Q: The target is a PaaI family thioesterase from Actinomycetaceae, possibly just one domain of it: MAEEDNGPDRAEHAEAMQTSALPPEEEPRSVANALAQKLGIAAVWVSPEKAVFTMPVRGNTQVVGFLHGGATAALCENAASAAANAHAWKQGKVAVGTDISVSHLRPTSKGSVTATAEASLLGRRRTVHKVAVHDERGRLIATALVSNMIVEATY

The starting nanobody is: QVQLVESGGGPVEAGGSLRLSCAASGRGFGNYDIAWFRQAPGKEREFLSVLSWQYGFTSIADSVKGRFTMSRDPAKITVYLQMNGLKPEDTAVYYCAAREIRLISPGKVEVTYVDWGQGTQVTVSS

The predicted pose of the binder on its target:
């Protein structure tokens, strides 16, 4: 269990984790992959059933200043992939994306957007997540359906 | 491209504990998983555990599950292997390695360990 999270013994940010579920409402985490770093994508919550990721609009706009649909797609892929991998790693496997379909519903030009991926299927061979993207005012700006395949990653 | 340095090995009595560290540096470190392996004299290298740097997910080999755990410190760019309940058969050189996974075709990945540390000796006396 969890434990003594404020203890100073491990001091730095090290922690032992058997699962990836993190306390809700903690500060966003940087996501390590290069594309996520370029886009400013951050993880807020990750579990197989649900992942919450954020991304700034600034720096991710198309030529007239609205959030680029491709950036939104990357955000959706990152959120769903994280949730799928949380599931796959429980089996000692990895998840790889197979399909993404994004519907862009409303433009936005400032602030940050939040993607919430929720599982529709957590299977042995595949996962499916539905992703909803909201702006800071809570308006739905995009939806996505993202599929991942669960594959062996032996050495 | 990724440089890995293990530390924390040494002699320990049976039943004791050690924490190994794998400090990483170099470009692109955040794009790799970090794994621990060990190799006892005359034996093949044995996979122990792997941590997703990106998210902190871990997988632990069945042979050490319950005794060994992994964690990370993002600020120090370091992963740890906590080893409890050590036995003489845990005596080995312990290595960390950077794992790269590349999609080859739908549903198929290639796993490569692209960089290895020099190793740190753990010796468990009875």
């Amino acid at each position: 269990m969890a434990e003594e999270d404020n203890g100073p013994d491990r001091a730095e940010h090290a922690e032992a984790m058997q699962t990836s579920a993190l306390p809700p409402e903690e500060e966003p985490r940087s996501v390590a992959n290069a594309l996520a770093q370029k886009l400013g994508i951050a993880a807020v919550w990750v579990s197989p059933e649900k992942a919450v990721f954020t991304m700034p609009v600034r720096g991710n706009t198309q030529v007239v200043g609205f959030l680029h649909g491709g950036a939104t797609a990357a955000l959706c892929e990152n959120a769903a992939s994280a949730a799928a991998n949380a599931h796959a790693w429980k089996q000692g496997k990895v998840a790889v994306g197979t399909d993404i379909s994004v519907s862009h519903l409303r433009p936005t030009s400032k602030g940050s957007v939040t993607a919430t991926a929720e599982a529709s299927l957590l299977g042995r061979r595949r996962t499916v997540h539905k992703v909803a993207v909201h702006d800071e005012r809570g308006r739905l700006i995009a939806t996505a359906l993202v599929s991942n395949m669960i594959v062996e990653a032996t050495y | 491209q990724v440089q890995l340095v293990e530390s924390g090995g040494g002699p320990v009595e049976a039943g004791g504990s050690l924490r190994l560290s794998c400090a990483a540096s170099g470009r692109g470190f955040g794009n790799y998983d970090i794994a621990w392996f060990r190799q006892a004299p005359g034996k093949e290298r044995e996979f122990l555990s792997v941590l997703s740097w990106q998210y902190g997910f871990t997988s632990i080999a069945d042979s050490v599950k319950g005794r060994f755990t992994m964690s990370r410190d993002p600020a120090k760019i370091t992963v740890y292997l906590q080893m409890n309940g050590l036995k003489p058969e845990d005596t080995a050189v312990y290595y960390c390695a950077a794992r790269e996974i590349r999609l080859i075709s739908p549903g198929k990945v290639e796993v490569t360990y692209v960089d290895w540390g020099q190793g740190t000796q753990v010796t468990v006396s009875s």

How does it sit?

A: Structures and outcomes here are all predictions, with nothing measured in a lab. Numbering is sequential along each chain. The binder's CDR2 lies against a target helix and neighboring strands, with Tyr55 on target Phe53 and Ala82, and Phe57 on target Val46, Asn85, Ala86 and Trp89. CDR3 follows the target's tail, from Val151 to Tyr155.

Q: Does binding get worse or better with Glu110Thr and Tyr113Ile?

A: Much worse, the prediction says. In CDR3, Glu110 has no steady contact and Tyr113 rests on target Tyr155. The variant has no reliable pose, and neither replacement can be singled out. The start remains the reference, the design to beat.

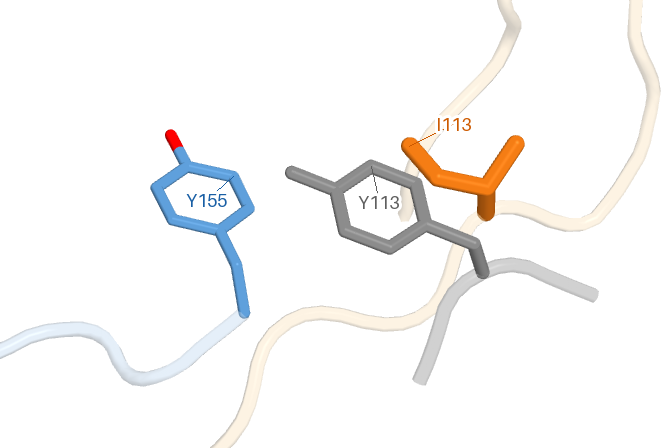
Tyr113Ile beside target Tyr155, with the old side chain gray, the new one orange and target residues blue. These views use one predicted model apiece and draw its polar contacts as dashes; the description keeps to bonds found in a majority of the models.

Q: After Tyr55Ser and Gly56Ala, does the nanobody bind more or less avidly?

A: Far less avidly, as modelled. Serine cannot match the ring's reach to target Phe53 and Ala82, and no convincing complex emerges. Gly56 has no lasting contact, but alanine could also constrain the CDR2 turn.

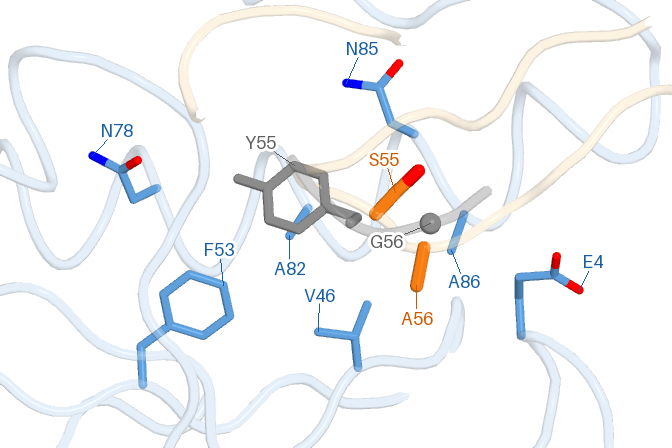
Tyr55Ser and Gly56Ala near target Val46, Phe53 and Ala82.

Q: Should Gly30Val with Leu103Tyr be considered a gain-of-binding variant?

A: Yes, it is predicted to gain binding. Gly30 in CDR1 only grazes target Ala32, as Leu103 in CDR3 does target Val96. In a shifted pose, valine and tyrosine pack against those partners, plausibly burying more nonpolar surface. Their shares are unknown, and both enter the reference.

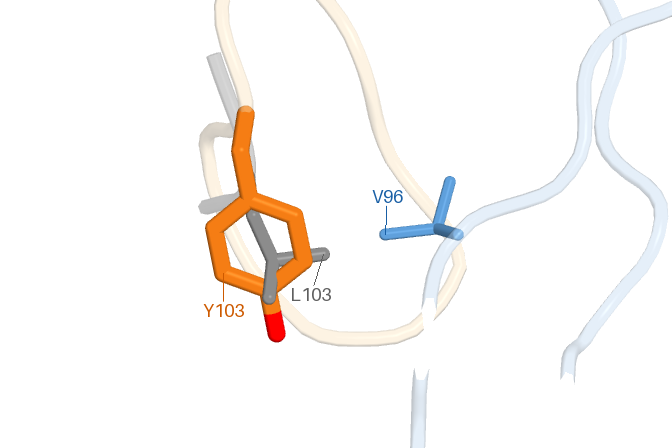
Leu103Tyr beside target Val96.

Q: Tell me if Tyr55Arg with Phe57Trp compromises binding.

A: Yes, predicted binding is severely compromised. Tyr55 now covers target Val46 as well as Phe53 and Ala82, while Phe57 lies along the helix. The variant cannot be placed reliably. Charge on a nonpolar patch, an oversized ring, or both could be responsible.

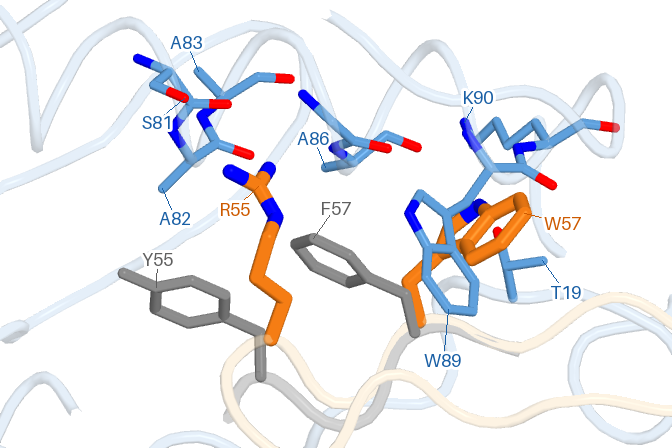
Tyr55Arg and Phe57Trp, laid onto the reference pose, near target Ala82, Asn85 and Trp89.

Q: Is binding worse or better with Asn31Leu, Ser52Asn and Tyr113Ile?

A: Better, by the prediction, and all three join the reference. Asn31 brushes target Ala32 and Asn33, whereas leucine packs against Ala32. Binder positions 52 and 113 keep their partners, target Trp89 and Tyr155. The pose shifts, and binder Arg99 gains packing and a hydrogen bond with Tyr155. No replacement earns sole credit, but Ile113 is tolerated here, so its earlier setback may reflect Glu110Thr or the different background.

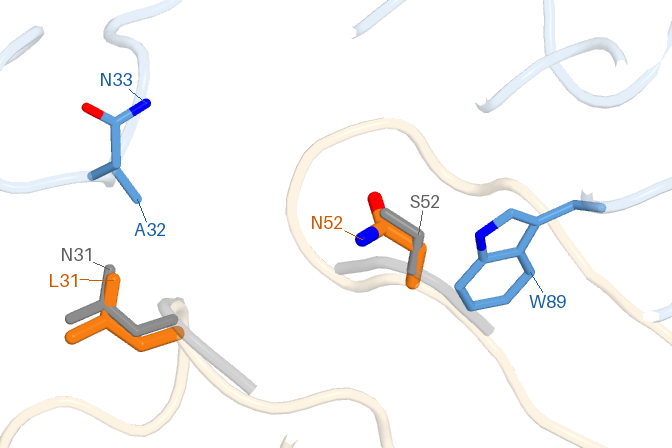
Asn31Leu and Ser52Asn with target Ala32, Asn33 and Trp89.

Q: Does Leu31Thr make it bind more or less avidly?

A: Apparently neither; predicted binding is about the same. The shorter threonine only skims target Ala32, which suggests that close packing from this position adds little. The reference keeps leucine.

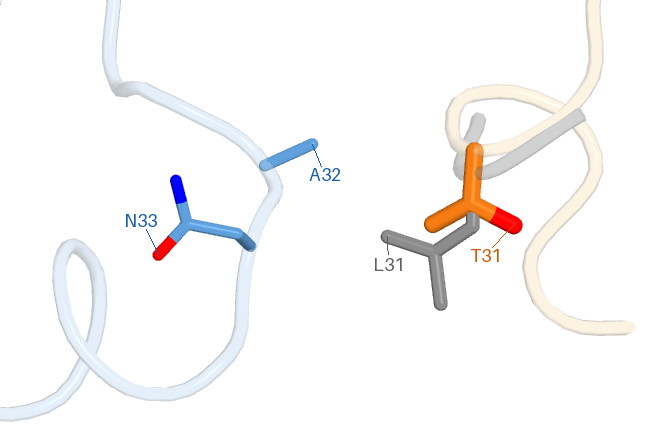
Leu31Thr beside target Ala32 and Asn33.

Q: Does Phe57Ile count as a gain of binding?

A: No, the computed loss is large. Phe57 spans target Val46, Asn85, Ala86 and Trp89, while isoleucine yields no credible pose. Both are hydrophobic, so the site probably needs the ring's flat shape and reach.

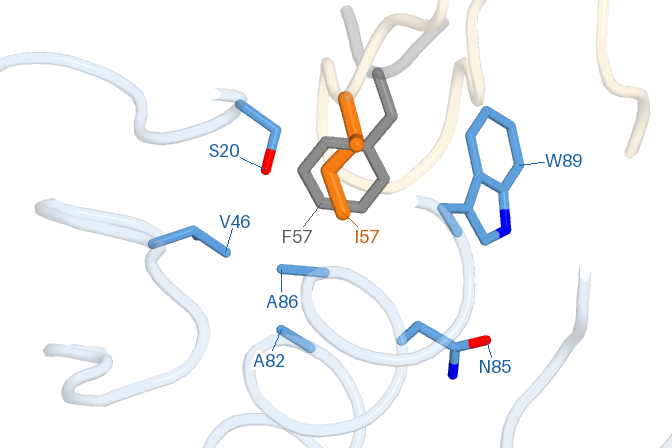
Phe57Ile among target Val46, Asn85, Ala86 and Trp89.

Q: Do Leu31Phe, Gln54Tyr and Ser59Leu together compromise binding?

A: Yes, badly, in the model. In the reference, Leu31 meets target Ala32, Gln54 hydrogen-bonds to the target backbone at Ser30 and Ala32, and Ser59 does so at Trp89. The variant has no dependable pose. Bulkier side chains may disrupt those bonds, though the effects cannot be separated.

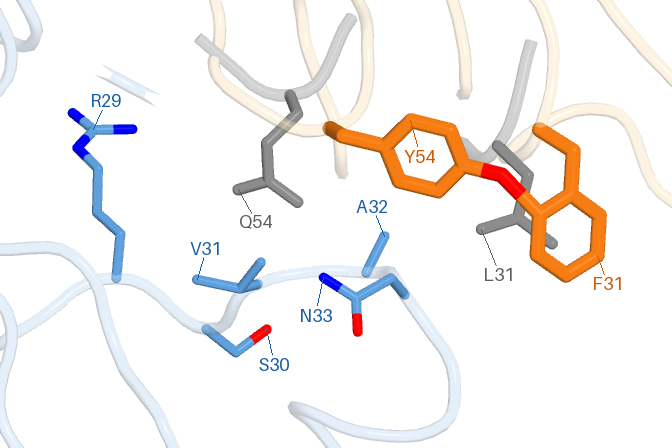
Leu31Phe and Gln54Tyr by the target loop from Arg29 to Asn33.

Q: Can you tell me whether binding gets worse or better with Asn52Trp and Phe57Tyr?

A: It is expected to get much worse. Both original residues lean on target Trp89, and the variant finds no clear placement. Tryptophan may crowd that spot, or tyrosine's hydroxyl may fit poorly against the helix.

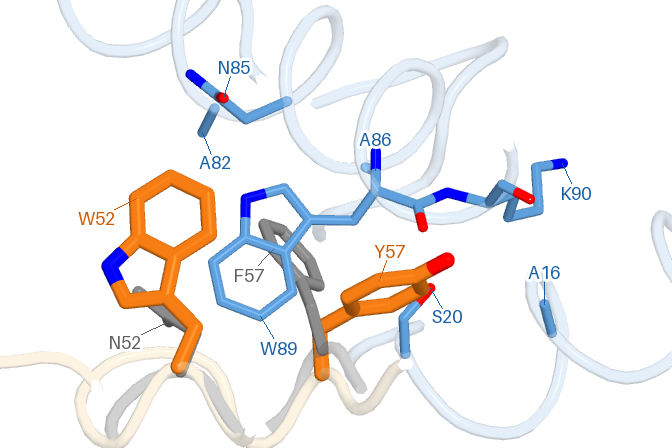
Asn52Trp and Phe57Tyr, laid onto the reference pose, near target Asn85, Ala86 and Trp89.

Q: With Phe57Leu and Val109Asp, does it bind more or less avidly?

A: Far less avidly, the model suggests, and without a trustworthy pose. Leucine removes the ring from the helix, while aspartate puts a charge where Val109 meets target Val94 and Val151. Either could be costly.

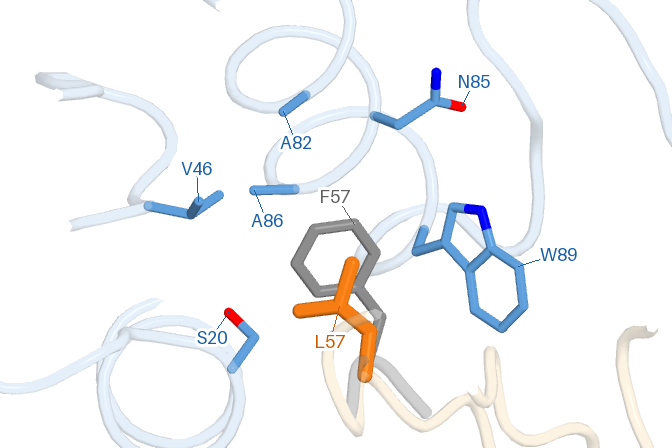
Phe57Leu, laid onto the reference pose, near target Val46, Ala86 and Trp89.

Q: Is Tyr55Asp a gain-of-binding variant?

A: No, predicted binding drops sharply, leaving no settled pose. Target Val46, Phe53 and Ala82 offer the ring a nonpolar surface, which a short, charged side chain probably cannot cover or meet without a penalty for shedding water.

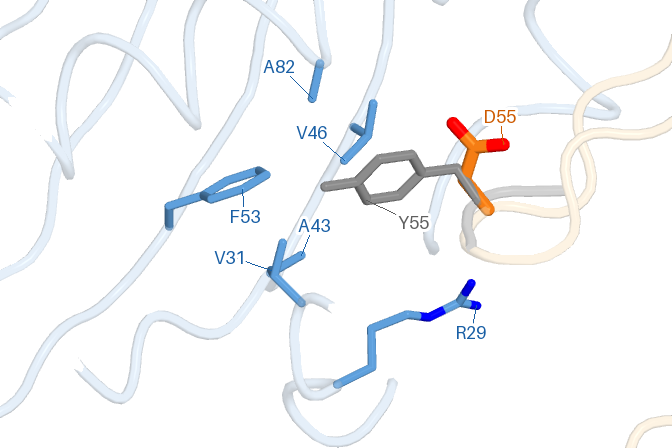
Tyr55Asp, laid onto the reference pose, facing target Val46, Phe53 and Ala82.

Q: Tell me if Tyr55Thr compromises binding.

A: Yes, heavily, according to the prediction. The ring's contacts with the same patch give way to an uncertain pose. Threonine is neutral, so losing the large ring seems damaging even without added charge.

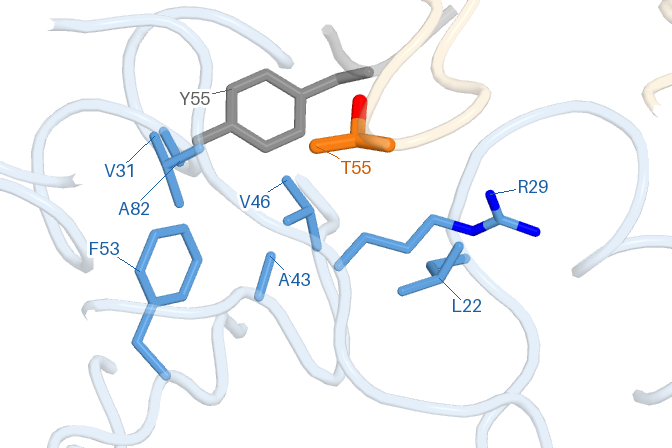
Tyr55Thr facing target Val46, Phe53 and Ala82.

Q: Does binding get worse or better with Ile101Leu?

A: Better, as computed, and this becomes the reference. Both residues pack against target Val94, but the pose shifts. Binder Val109 and Val111 gain backbone-to-backbone hydrogen bonds with target Thr154, and Val109 reaches target Ala153, while Ile113 leaves target Tyr155. Leucine's different branching may let CDR3 settle along the tail like a paired strand.

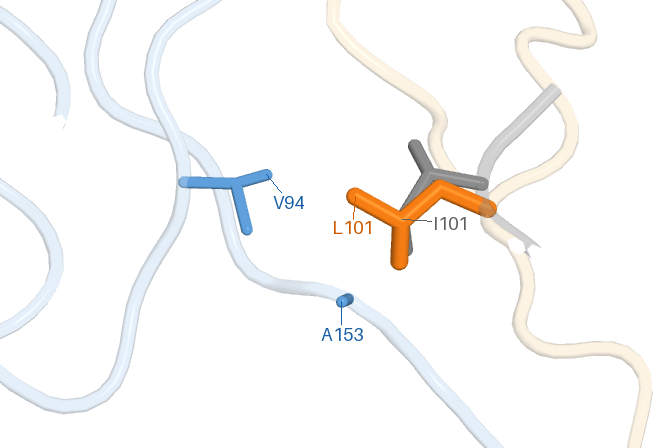
Ile101Leu with target Val94 and Ala153.

Q: After Leu101His, does it bind more or less avidly?

A: Much less avidly, in the prediction. Histidine keeps target Val94 and adds target Trp89, but the pose moves and framework Phe47 loses target Tyr155. A polar ring probably suits this nonpolar spot poorly, despite the extra contact.

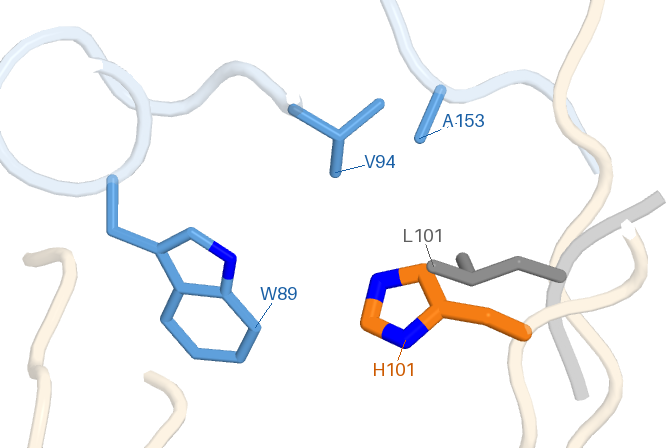
Leu101His with target Trp89, Val94 and Ala153.

Q: Should Tyr55Lys with Leu101Val and Gly107Arg be considered a gain?

A: No, the modelled loss is large, with no reliable pose. Lysine replaces the ring on the nonpolar patch, valine shortens the reach to target Val94, and arginine adds bulk and charge where Gly107 skims target Met149 and Val151. The other position 55 results suggest lysine alone could suffice.

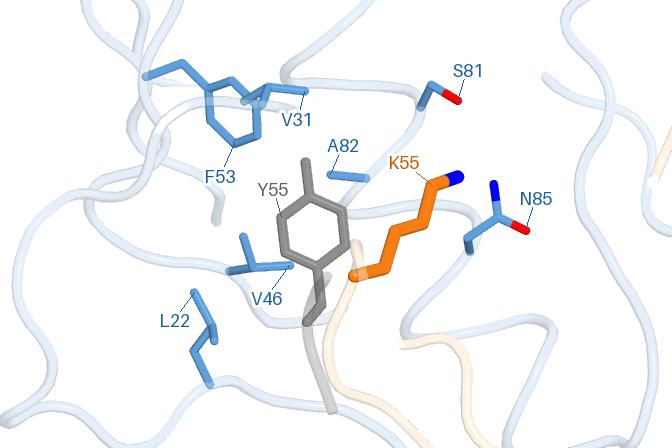
Tyr55Lys, laid onto the reference pose, near target Val46, Phe53 and Ala82.

Q: Do Tyr55Lys and Thr58Ala compromise binding?

A: Yes, severely, the prediction indicates, and the pose is again unresolved. Thr58 only brushes target Trp89, so losing Tyr55 from target Val46, Phe53 and Ala82 is the likelier cause, though it is not isolated.

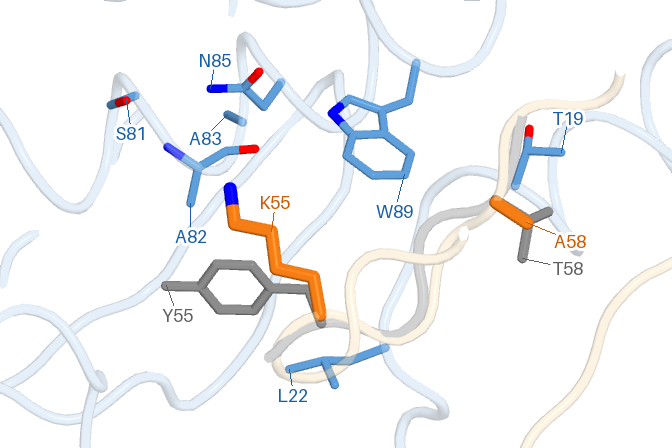
Tyr55Lys and Thr58Ala, laid onto the reference pose, near target Ala82, Asn85 and Trp89.

Q: Which design comes out best?

A: The one carrying Gly30Val, Asn31Leu, Ser52Asn, Ile101Leu, Leu103Tyr and Tyr113Ile, predicted to bind far better than the start and in a well-defined pose: QVQLVESGGGPVEAGGSLRLSCAASGRGFVLYDIAWFRQAPGKEREFLSVLNWQYGFTSIADSVKGRFTMSRDPAKITVYLQMNGLKPEDTAVYYCAARELRYISPGKVEVTIVDWGQGTQVTVSS

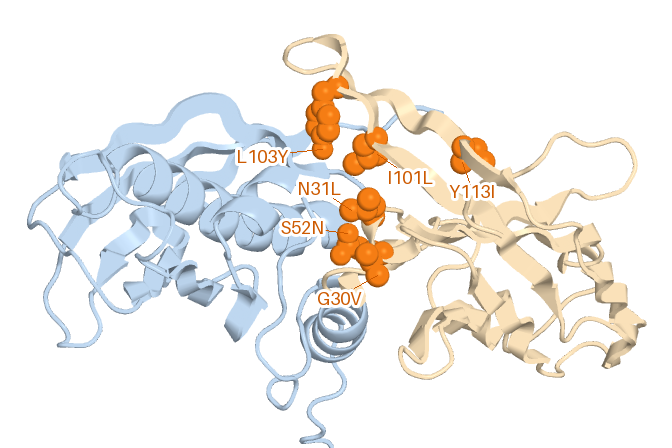
The final complex, target pale blue and binder pale orange, with side chains that differ from the start as orange spheres.

Q: What does this target want from a binder?

A: The predictions favor two aromatic anchors in CDR2: Tyr55 on target Val46, Phe53 and Ala82, and Phe57 against the helix bearing Trp89. Gln54 and Ser59 flank them with hydrogen bonds to the target backbone and seem worth keeping, though neither is tested alone.

In CDR3, the predictions favor Leu101 on target Val94, with Val109 and Val111 lying against the tail and pairing backbones with target Thr154. The best design also sets Tyr103 on target Val96, and Phe37, Phe47 and Arg99 around target Tyr155. Binder position 31 accepts leucine or threonine.

They disfavor small or charged residues at binder position 55, isoleucine at 57 and histidine at 101. Every other replacement tried at 57 also fares badly, though always alongside another change.